Q: Which surface of the target does this minibinder cover?

A: Mainly a hydrophobic patch formed by helices and rimmed with charged side chains. The target is a Nitrospinota protein containing a nitrile hydratase alpha/thiocyanate hydrolase gamma domain. All structures and outcomes here are computed, not measured.

Q: The target sequence is: MEKMEVAQEPEEVVVDPKKVELEKQWKAIVVKAVTNDDYKRELVEDPIKKMTEEGLPLPEGVDFRKTGKDLDVRVQLIPPAQASEELKTYIRWLALRLEMIHEFGQNHQKVGLISAAPGEDEDV

The starting binder is: SAEETIDRLADVVIAIFSRVEEAGRPELREISFEAMDALHRVAKMRYSGSFRRVLRRNIRRLIRLIRELVREGGMPRSEGRRLIRELRRIAREN

In silico complex, binder last:
């Protein structure tokens, strides 16, 4: 009972199977977004809807406020008045991903702002 | 295949995201954004004659980001070396 638990440094990373599944689901979203321009647009324009469809719904009691439109959508999560530490951790995890999605939408603008593809993104 | 290569790059990029998140330092968030952009540029060119060139350029970019994250104390040096080794392997295989 004791030695295996003490030697759970490997489980320090894998003790949280819920986090492993979350990261797997997030990877799937990332891969789709970088390989499918229509998916990327849908994700950036309505990230809560898209993440829900992919199995990352807002937890019970968490609301949100959406501002902006098109590729400049921002989402602010609104936690419940009383939230467990586990819920707070997940809200932070989710908020960072929402910020990355917004930045991904802005990155498209930065890359193709005015140039007609100055090189690396050209089809040859 | 290009799809398999992108999947392997995504594993590296996700590892970078995790370390930036765990560091909890807002100034390191740009590393995550840059890593996402690197993956995106490669994926965009996956069926292009430019794929190999774009892949290698963005692998070098990811290596620099990993080195920065290690230098800032956001990623263990051993993990940084492992990820860089995988990136170099991907570059050699394509």
């Amino acid at each position: 009972m004791e030695k295996m638990e003490v030697a759970q440094e490997p489980e320090e990373v894998v003790v949280d199977p819920k986090k492993v599944e979350l990261e797997k689901q997030w990877k799937a979203i990332v891969v789709k977004a970088v390989t499918n321009d229509d998916y990327k647009r849908e994700l950036v324009e309505d990230p809560i809807k898209k993440m829900t469809e992919e199995g990352l719904p807002l937890p019970e009691g968490v609301d949100f406020r959406k501002t902006g439109k098109d590729l400049d959508v921002r989402v602010q999560l609104i936690p419940p008045a009383q939230a467990s530490e586990e819920l707070k951790t997940y809200i932070r995890w989710l908020a960072l991903r929402l910020e990355m999605i917004h930045e991904f939408g802005q990155n498209h603008q930065k890359v193709g702002l005015i140039s007609a593809a100055p090189g690396e993104d050209e089809d040859v | 295949s290009a799809e398999e290569t992108i999947d392997r790059l995504a594993d590296v990029v996700i590892a970078i995201f995790s370390r930036v998140e765990e560091a909890g330092r807002p100034e390191l968030r740009e590393i995550s954004f840059e890593a996402m952009d690197a993956l995106h540029r490669v994926a965009k060119m996956r069926y292009s004659g430019s794929f190999r060139r774009v892949l290698r350029r963005n692998i070098r970019r990811l290596i620099r980001l990993i080195r920065e994250l290690v230098r800032e104390g956001g990623m263990p040096r051993s993990e940084g070396r492992r990820l860089i080794r995988e990136l170099r392997r991907i570059a050699r295989e394509n």

How do they meet?

A: Mostly through the binder's first two helices. The first lies along target Trp26 and Lys27, and the second covers target Val30, Val34, Met100 and Phe104.

Q: Each round mutates the incumbent, the best binder so far, and is judged against it. How does I14D+M36Y+R46Q fare?

A: It is predicted to be deleterious. Tyr36 gains a hydrogen bond to target Trp26, but Asp14 trades contact with target Trp26 and Lys27 for likely repulsion from Glu23. Gln46 loses the hydrogen bond to the target's Thr35 backbone.

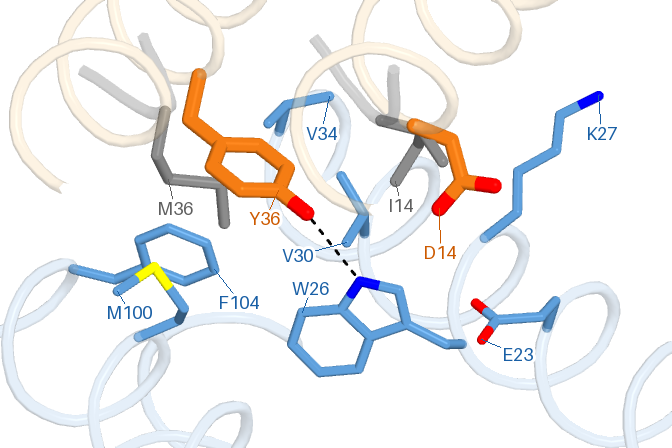
M36Y and I14D near target Glu23, Trp26 and Phe104, with old side chains gray, new ones orange and target residues blue. Only one of the repeated predictions is pictured each time, with dashes for its possible hydrogen bonds; only those that persist from model to model count as bonds in the text.

Q: What about F33N+G49V+N58H?

A: The prediction is deleterious. Binder Phe33 rests against target Glu99, Met100 and Glu103, whereas the smaller asparagine only grazes the surface. Positions 49 and 58 make no lasting contact, so the missing ring is the likeliest cause.

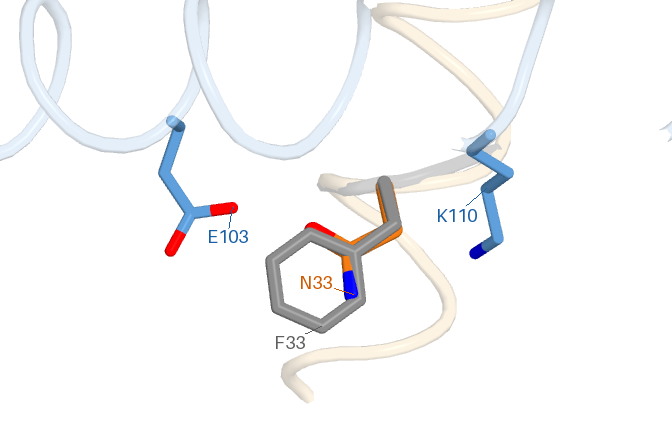
F33N near target Glu103 and Lys110, with the old binder overlaid on the new pose.

Q: And M36G+D37L+H40W?

A: This is predicted to be strongly deleterious. Glycine removes the side chain covering target Val30 and Phe104, and may loosen the second helix. Leu37 cannot keep the hydrogen bond to target Asn107, although Trp40 adds contact with target Lys40.

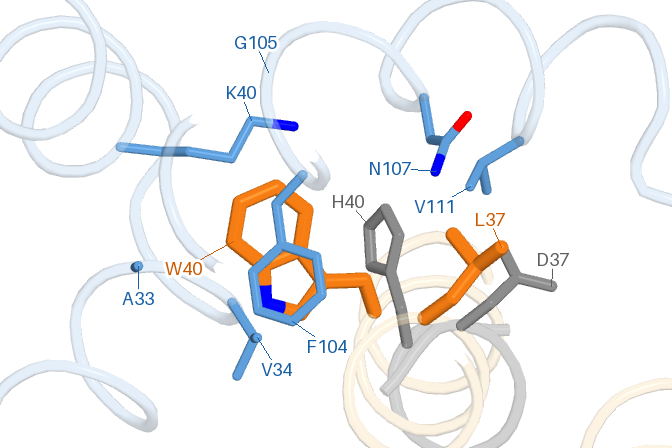
H40W and D37L among target Val34, Lys40, Phe104 and Asn107.

Q: What does E21L+R41E+R57E do?

A: Its predicted effect is deleterious. Leu21 gives up salt bridges to target Lys19 and Arg97, and Glu57 loses one to target Glu120. Those charge pairs probably matter more than the faint contacts lost at position 41.

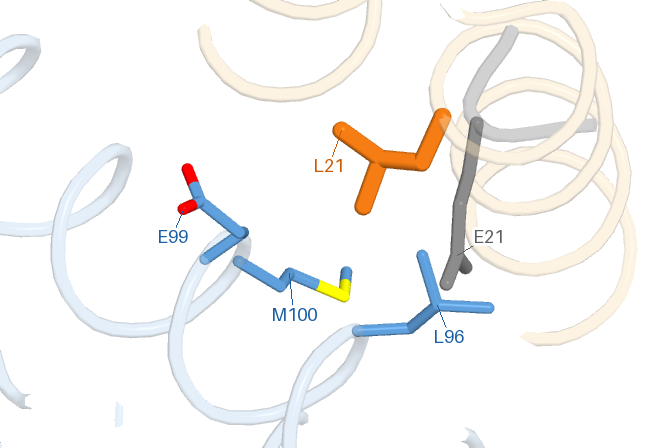
E21L near target Leu96 and Glu99, with the old binder overlaid on the new pose.

Q: How about D7Y+S32H+A43N?

A: Strongly deleterious, by prediction. Tyr7 reaches target Val31 but forfeits the salt bridge to Lys27, while Asn43 sets a polar amide against nonpolar target Val34. His32 meets target Glu103, but the binder moves and its first helix sheds other contacts.

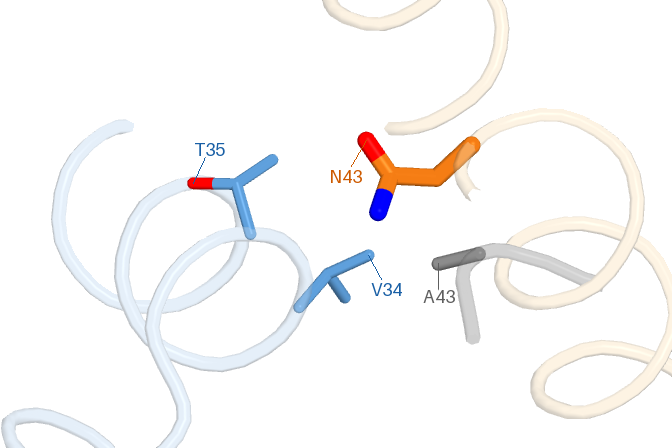
A43N beside target Val34 and Thr35.

Q: And R29N+H40I+R41K?

A: These mutations are predicted to be deleterious. Asn29 loses arginine's salt bridge to target Glu99 and its contact with Leu96. Ile40 still meets target Phe104 but leaves Val34, and Lys41 has no stable partner.

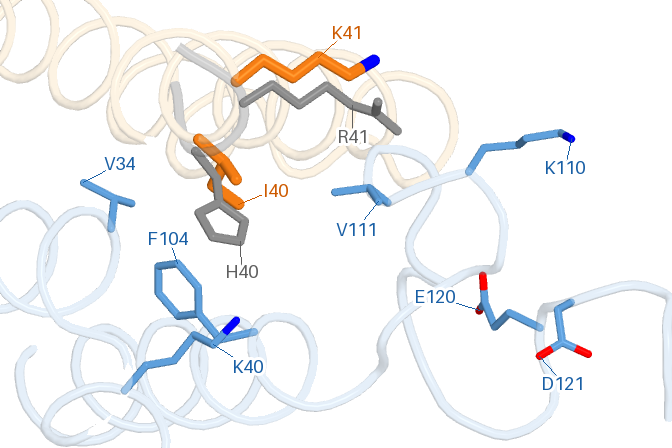
H40I and R41K with target Val34, Phe104, Val111 and Asp121.

Q: What happens with I6R+I14L+R41I?

A: A strongly deleterious effect is predicted. Leu14 keeps target Lys27 but loses Trp26, suggesting that shape matters here as well as hydrophobicity. Arg6 adds target Val31 and Ile41 remains marginal, while the repositioned binder's His40 leaves target Phe104. No single mutation can be blamed.

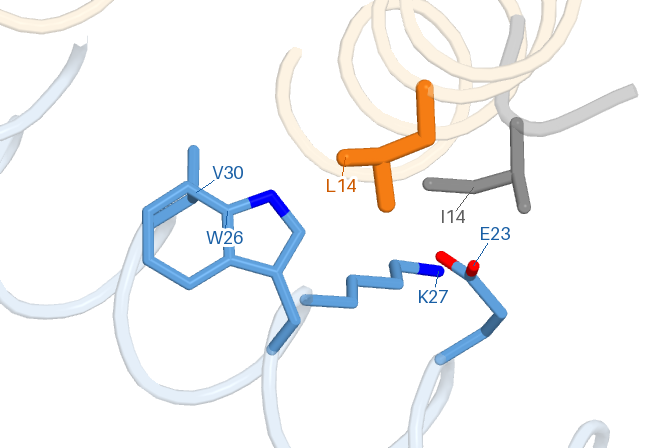
I14L beside target Trp26 and Lys27.

Q: How does F17Y+M36T+R57G compare?

A: It is predicted to be deleterious, so the starting design remains the incumbent. Tyr17 loses target Trp26, and the shorter Thr36 loses target Val30, apparently thinning coverage of the hydrophobic patch. Gly57 drops the salt bridge to target Glu120.

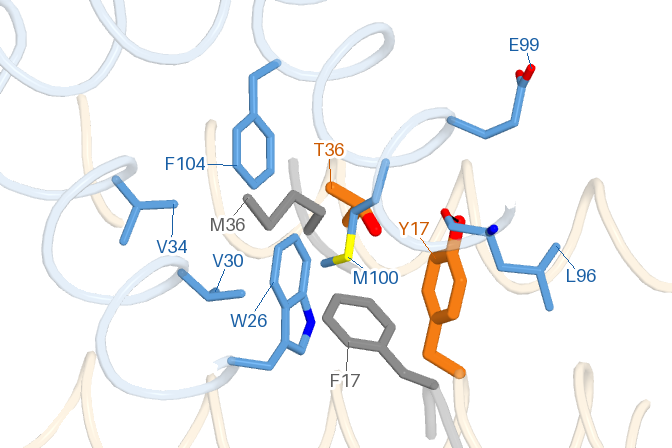
F17Y and M36T around target Trp26, Val30, Met100 and Phe104.

Q: What about F17E+E34Q+H40Y?

A: This is predicted to be beneficial and becomes the incumbent. Glu17 replaces ring contact with a hydrogen bond to target Trp26, whose indole NH suits a carboxylate, and still touches target Met100. Tyr40 retains target Val34 and Phe104 while adding a hydrogen bond to target Lys40. Gln34 makes no lasting contact. The new bonds plausibly outweigh a lost salt bridge from binder Glu21 to target Lys19, though neither is tested alone.

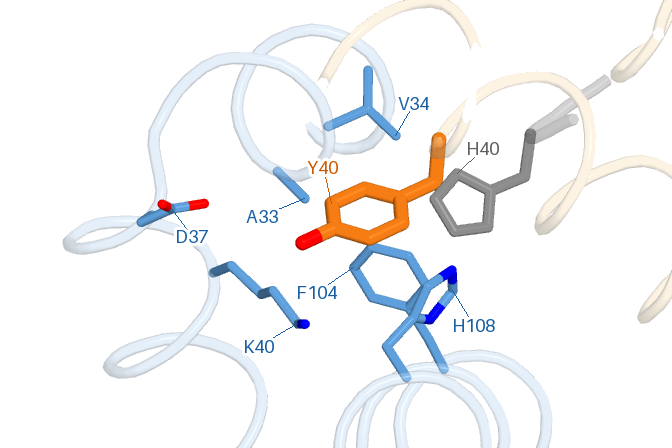
H40Y among target Val34, Lys40 and Phe104.

Q: And L39W+R41L+R56M?

A: The prediction is strongly deleterious. Trp39 meets target Val30 and Val31 instead of Val34, and its bulk may disturb its neighbors: binder Ile6 and Arg46 lose interactions with target Thr35, and binder Ile14 with target Trp26. Leu41 largely leaves target Ile114, and position 56 stays off the interface.

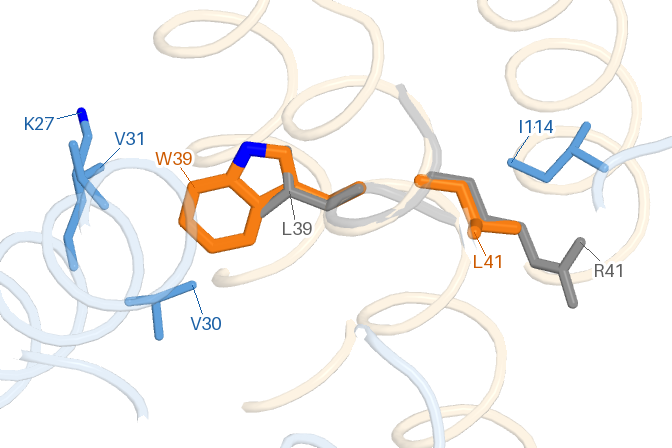
R41L and L39W with target Val30, Val31 and Ile114, the old binder overlaid on the new pose.

Q: What does D7S+E17F+Y40H do?

A: It is predicted to be deleterious. The two reversions erase the hydrogen bonds to target Trp26 and Lys40, which supports their value. However, Ser7 also reduces the salt bridge with target Lys27 to a hydrogen bond, and may share the blame.

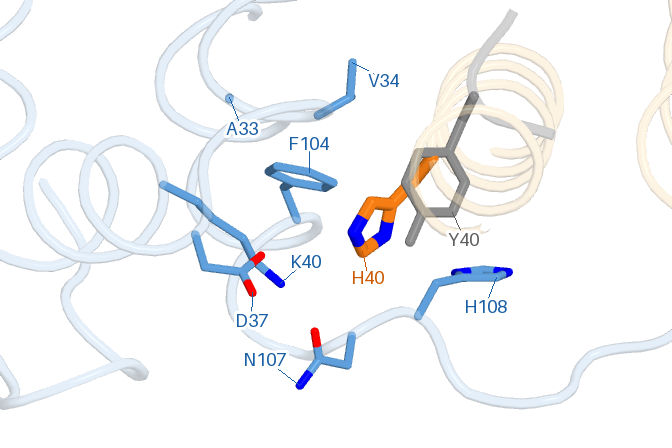
Y40H near target Val34, Lys40 and Phe104.

Q: How about I14Q+F33K+R64Y?

A: Deleterious, according to the prediction. Gln14 hydrogen-bonds to target Glu23 but abandons Trp26 and Lys27, and Lys33 loses the ring's contacts around target Met100. Tyr64 reaches target Ala117 and Pro118, seemingly too little compensation.

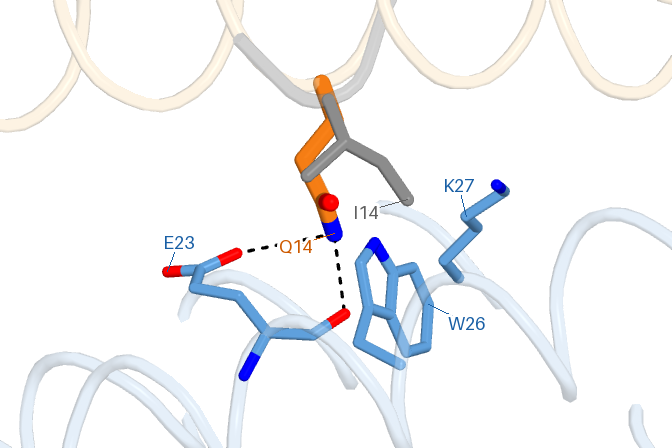
I14Q beside target Glu23, Trp26 and Lys27.

Q: And E21D+M36Y+M45A?

A: These mutations are predicted to be beneficial, and all are carried forward. Tyr36 keeps methionine's contacts with target Val30 and Phe104, adds Met100 and hydrogen-bonds to Trp26. Asp21 preserves the salt bridge to target Arg97, and position 45 has no stable partner. Binder Glu17 moves from target Met100 to pair with Arg97, binder Ser18 bonds to target Lys19, and binder Tyr40 leaves target Phe104.

Tyr36 looks like the main contributor, though it is never isolated. It makes the same contacts in the first round, where I14D and R46Q may mask a benefit.

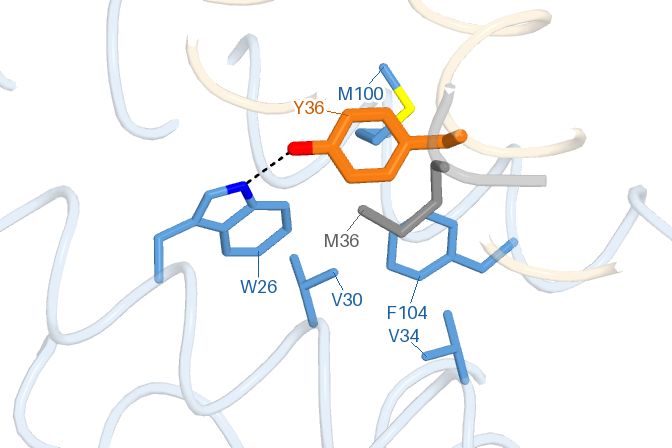
M36Y among target Trp26, Val30, Met100 and Phe104.

Q: What happens with A10R+F33L+Y36R?

A: It is predicted to be strongly deleterious. The binder cannot be placed reliably, so its new contacts are unknown. Long, charged arginines plausibly fit poorly where small Ala10 adjoins target Lys27 and where Tyr36 fills the hydrophobic patch.

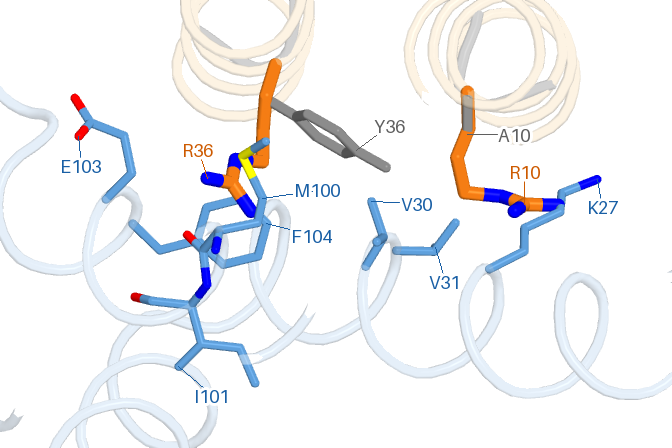
Y36R and A10R overlaid on the earlier design's pose, near target Lys27, Val30, Met100 and Phe104.

Q: How does S32K+Q34I+R46T fare?

A: The predicted effect is neutral, and the incumbent stays. Lys32 gains a salt bridge to target Glu99 and contact with Met100, but approaches the target's positive Arg97. Ile34 leaves target Leu113, and Thr46 loses target Thr35. Gains and losses may cancel.

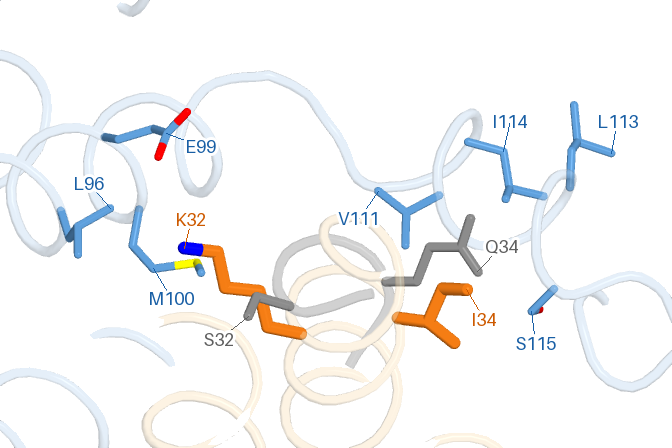
S32K and Q34I near target Glu99, Met100, Val111 and Leu113.

Q: And R57N+I59W+R61V?

A: This round is predicted to be neutral and is not kept. Asn57 loses a glancing contact with target Asp121, Val61 loses target Ile114, and position 59 stays off the interface. These third-helix contacts appear dispensable.

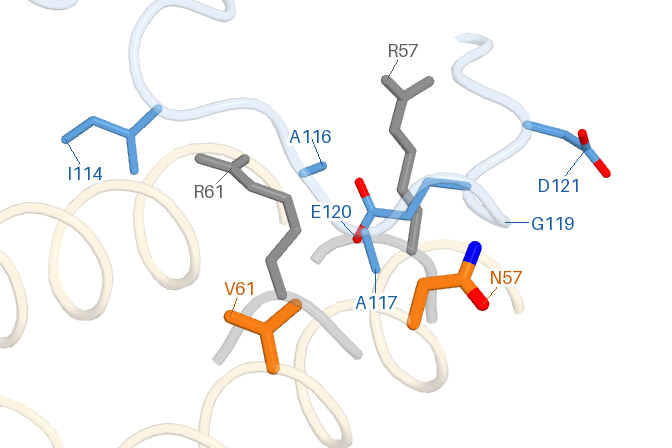
R57N and R61V near target Ile114 and Asp121.

Q: What about R25K+F33T+R89E?

A: Neutral is the prediction, leaving the incumbent in place. Positions 25 and 89 have no stable target partners, but Thr33 only brushes target Met100 and Glu103, where phenylalanine sits snugly. The contacts do not explain why losing the ring is tolerated here.

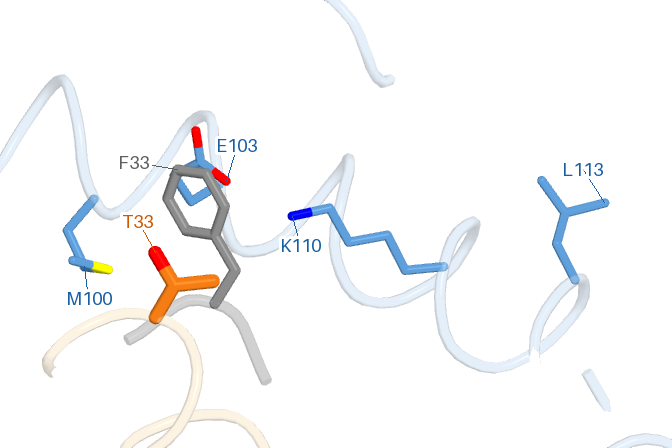
F33T beside target Met100 and Glu103.

Q: What does I6L+E17K+R56H do?

A: It is predicted to be deleterious. Lys17 bonds to the target's Leu96 backbone but loses Trp26 and faces Arg97 with like charge, probably turning attraction into repulsion. Leu6 largely withdraws from target Thr35, and His56 makes no lasting contact.

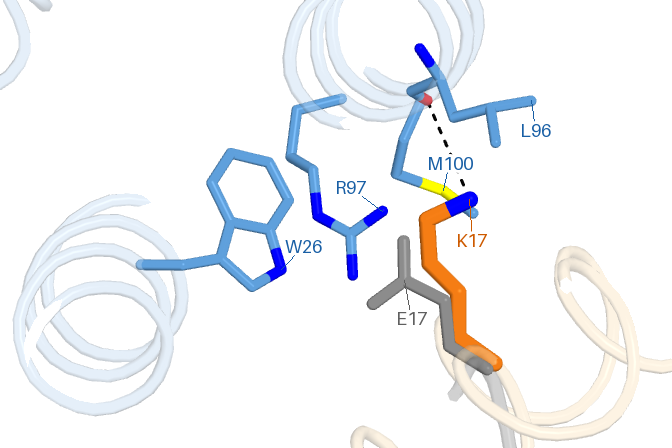
E17K among target Trp26, Leu96 and Arg97.

Q: How about I14M+F33M+Q34N?

A: A deleterious effect is predicted. Met14 keeps target Trp26 and Lys27 while trading Glu23 for Val30. Met33 loses target Met100, and Asn34 loses target Leu113. Similar losses at 33 and 34 occur in neutral rounds, so the contacts give no clear explanation.

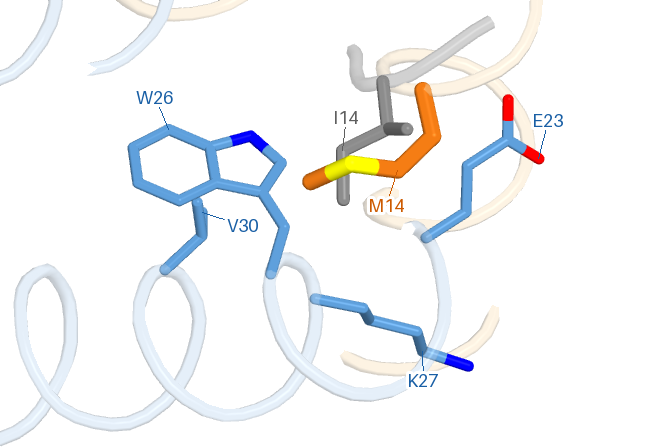
I14M beside target Glu23, Trp26, Lys27 and Val30.

Q: Which design is best overall?

A: The one carrying F17E+E21D+E34Q+M36Y+H40Y+M45A. Together these mutations are predicted to be strongly beneficial relative to the start, with a confidently modelled interface.

Its sequence is: SAEETIDRLADVVIAIESRVDEAGRPELREISFQAYDALYRVAKARYSGSFRRVLRRNIRRLIRLIRELVREGGMPRSEGRRLIRELRRIAREN

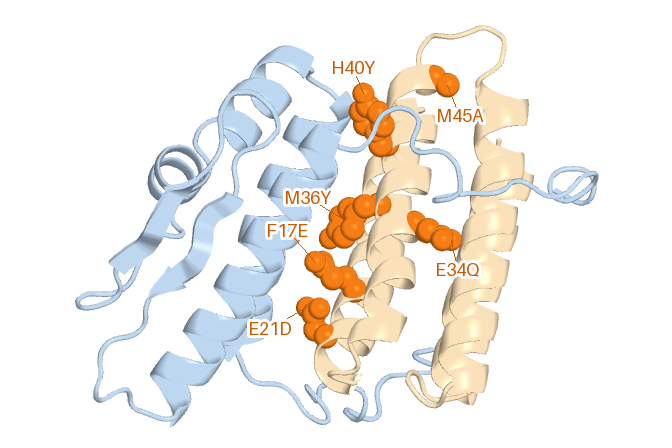
The final complex, with the target pale blue, the binder pale orange and side chains that differ from the start as orange spheres.

Q: What does this target want from a binder?

A: The predictions favor side chains that cover its hydrophobic patch while satisfying nearby polar groups. Binder Tyr36 covers target Val30, Met100 and Phe104 and, like binder Glu17, hydrogen-bonds to target Trp26. Binder Tyr40 spans target Val34 and Lys40. Around them, the preference is for binder Ile14 against target Trp26, a small Ala10, and nonpolar Leu39 and Ala43 against target Val34.

At the rim, they favor complementary charges: acids at binder positions 7 and 11 for target Lys27, acids at 17 and 21 for target Arg97, and arginine at 29 for target Glu99. Binder Asp37 supplies a hydrogen bond to target Asn107. The third helix seems more forgiving, and position 33 tolerates threonine.

They disfavor designs that replace Ile14, put lysine at 17, shrink or charge position 36, or enlarge position 39. Because the mutations come in groups, each of these single-position preferences remains an inference.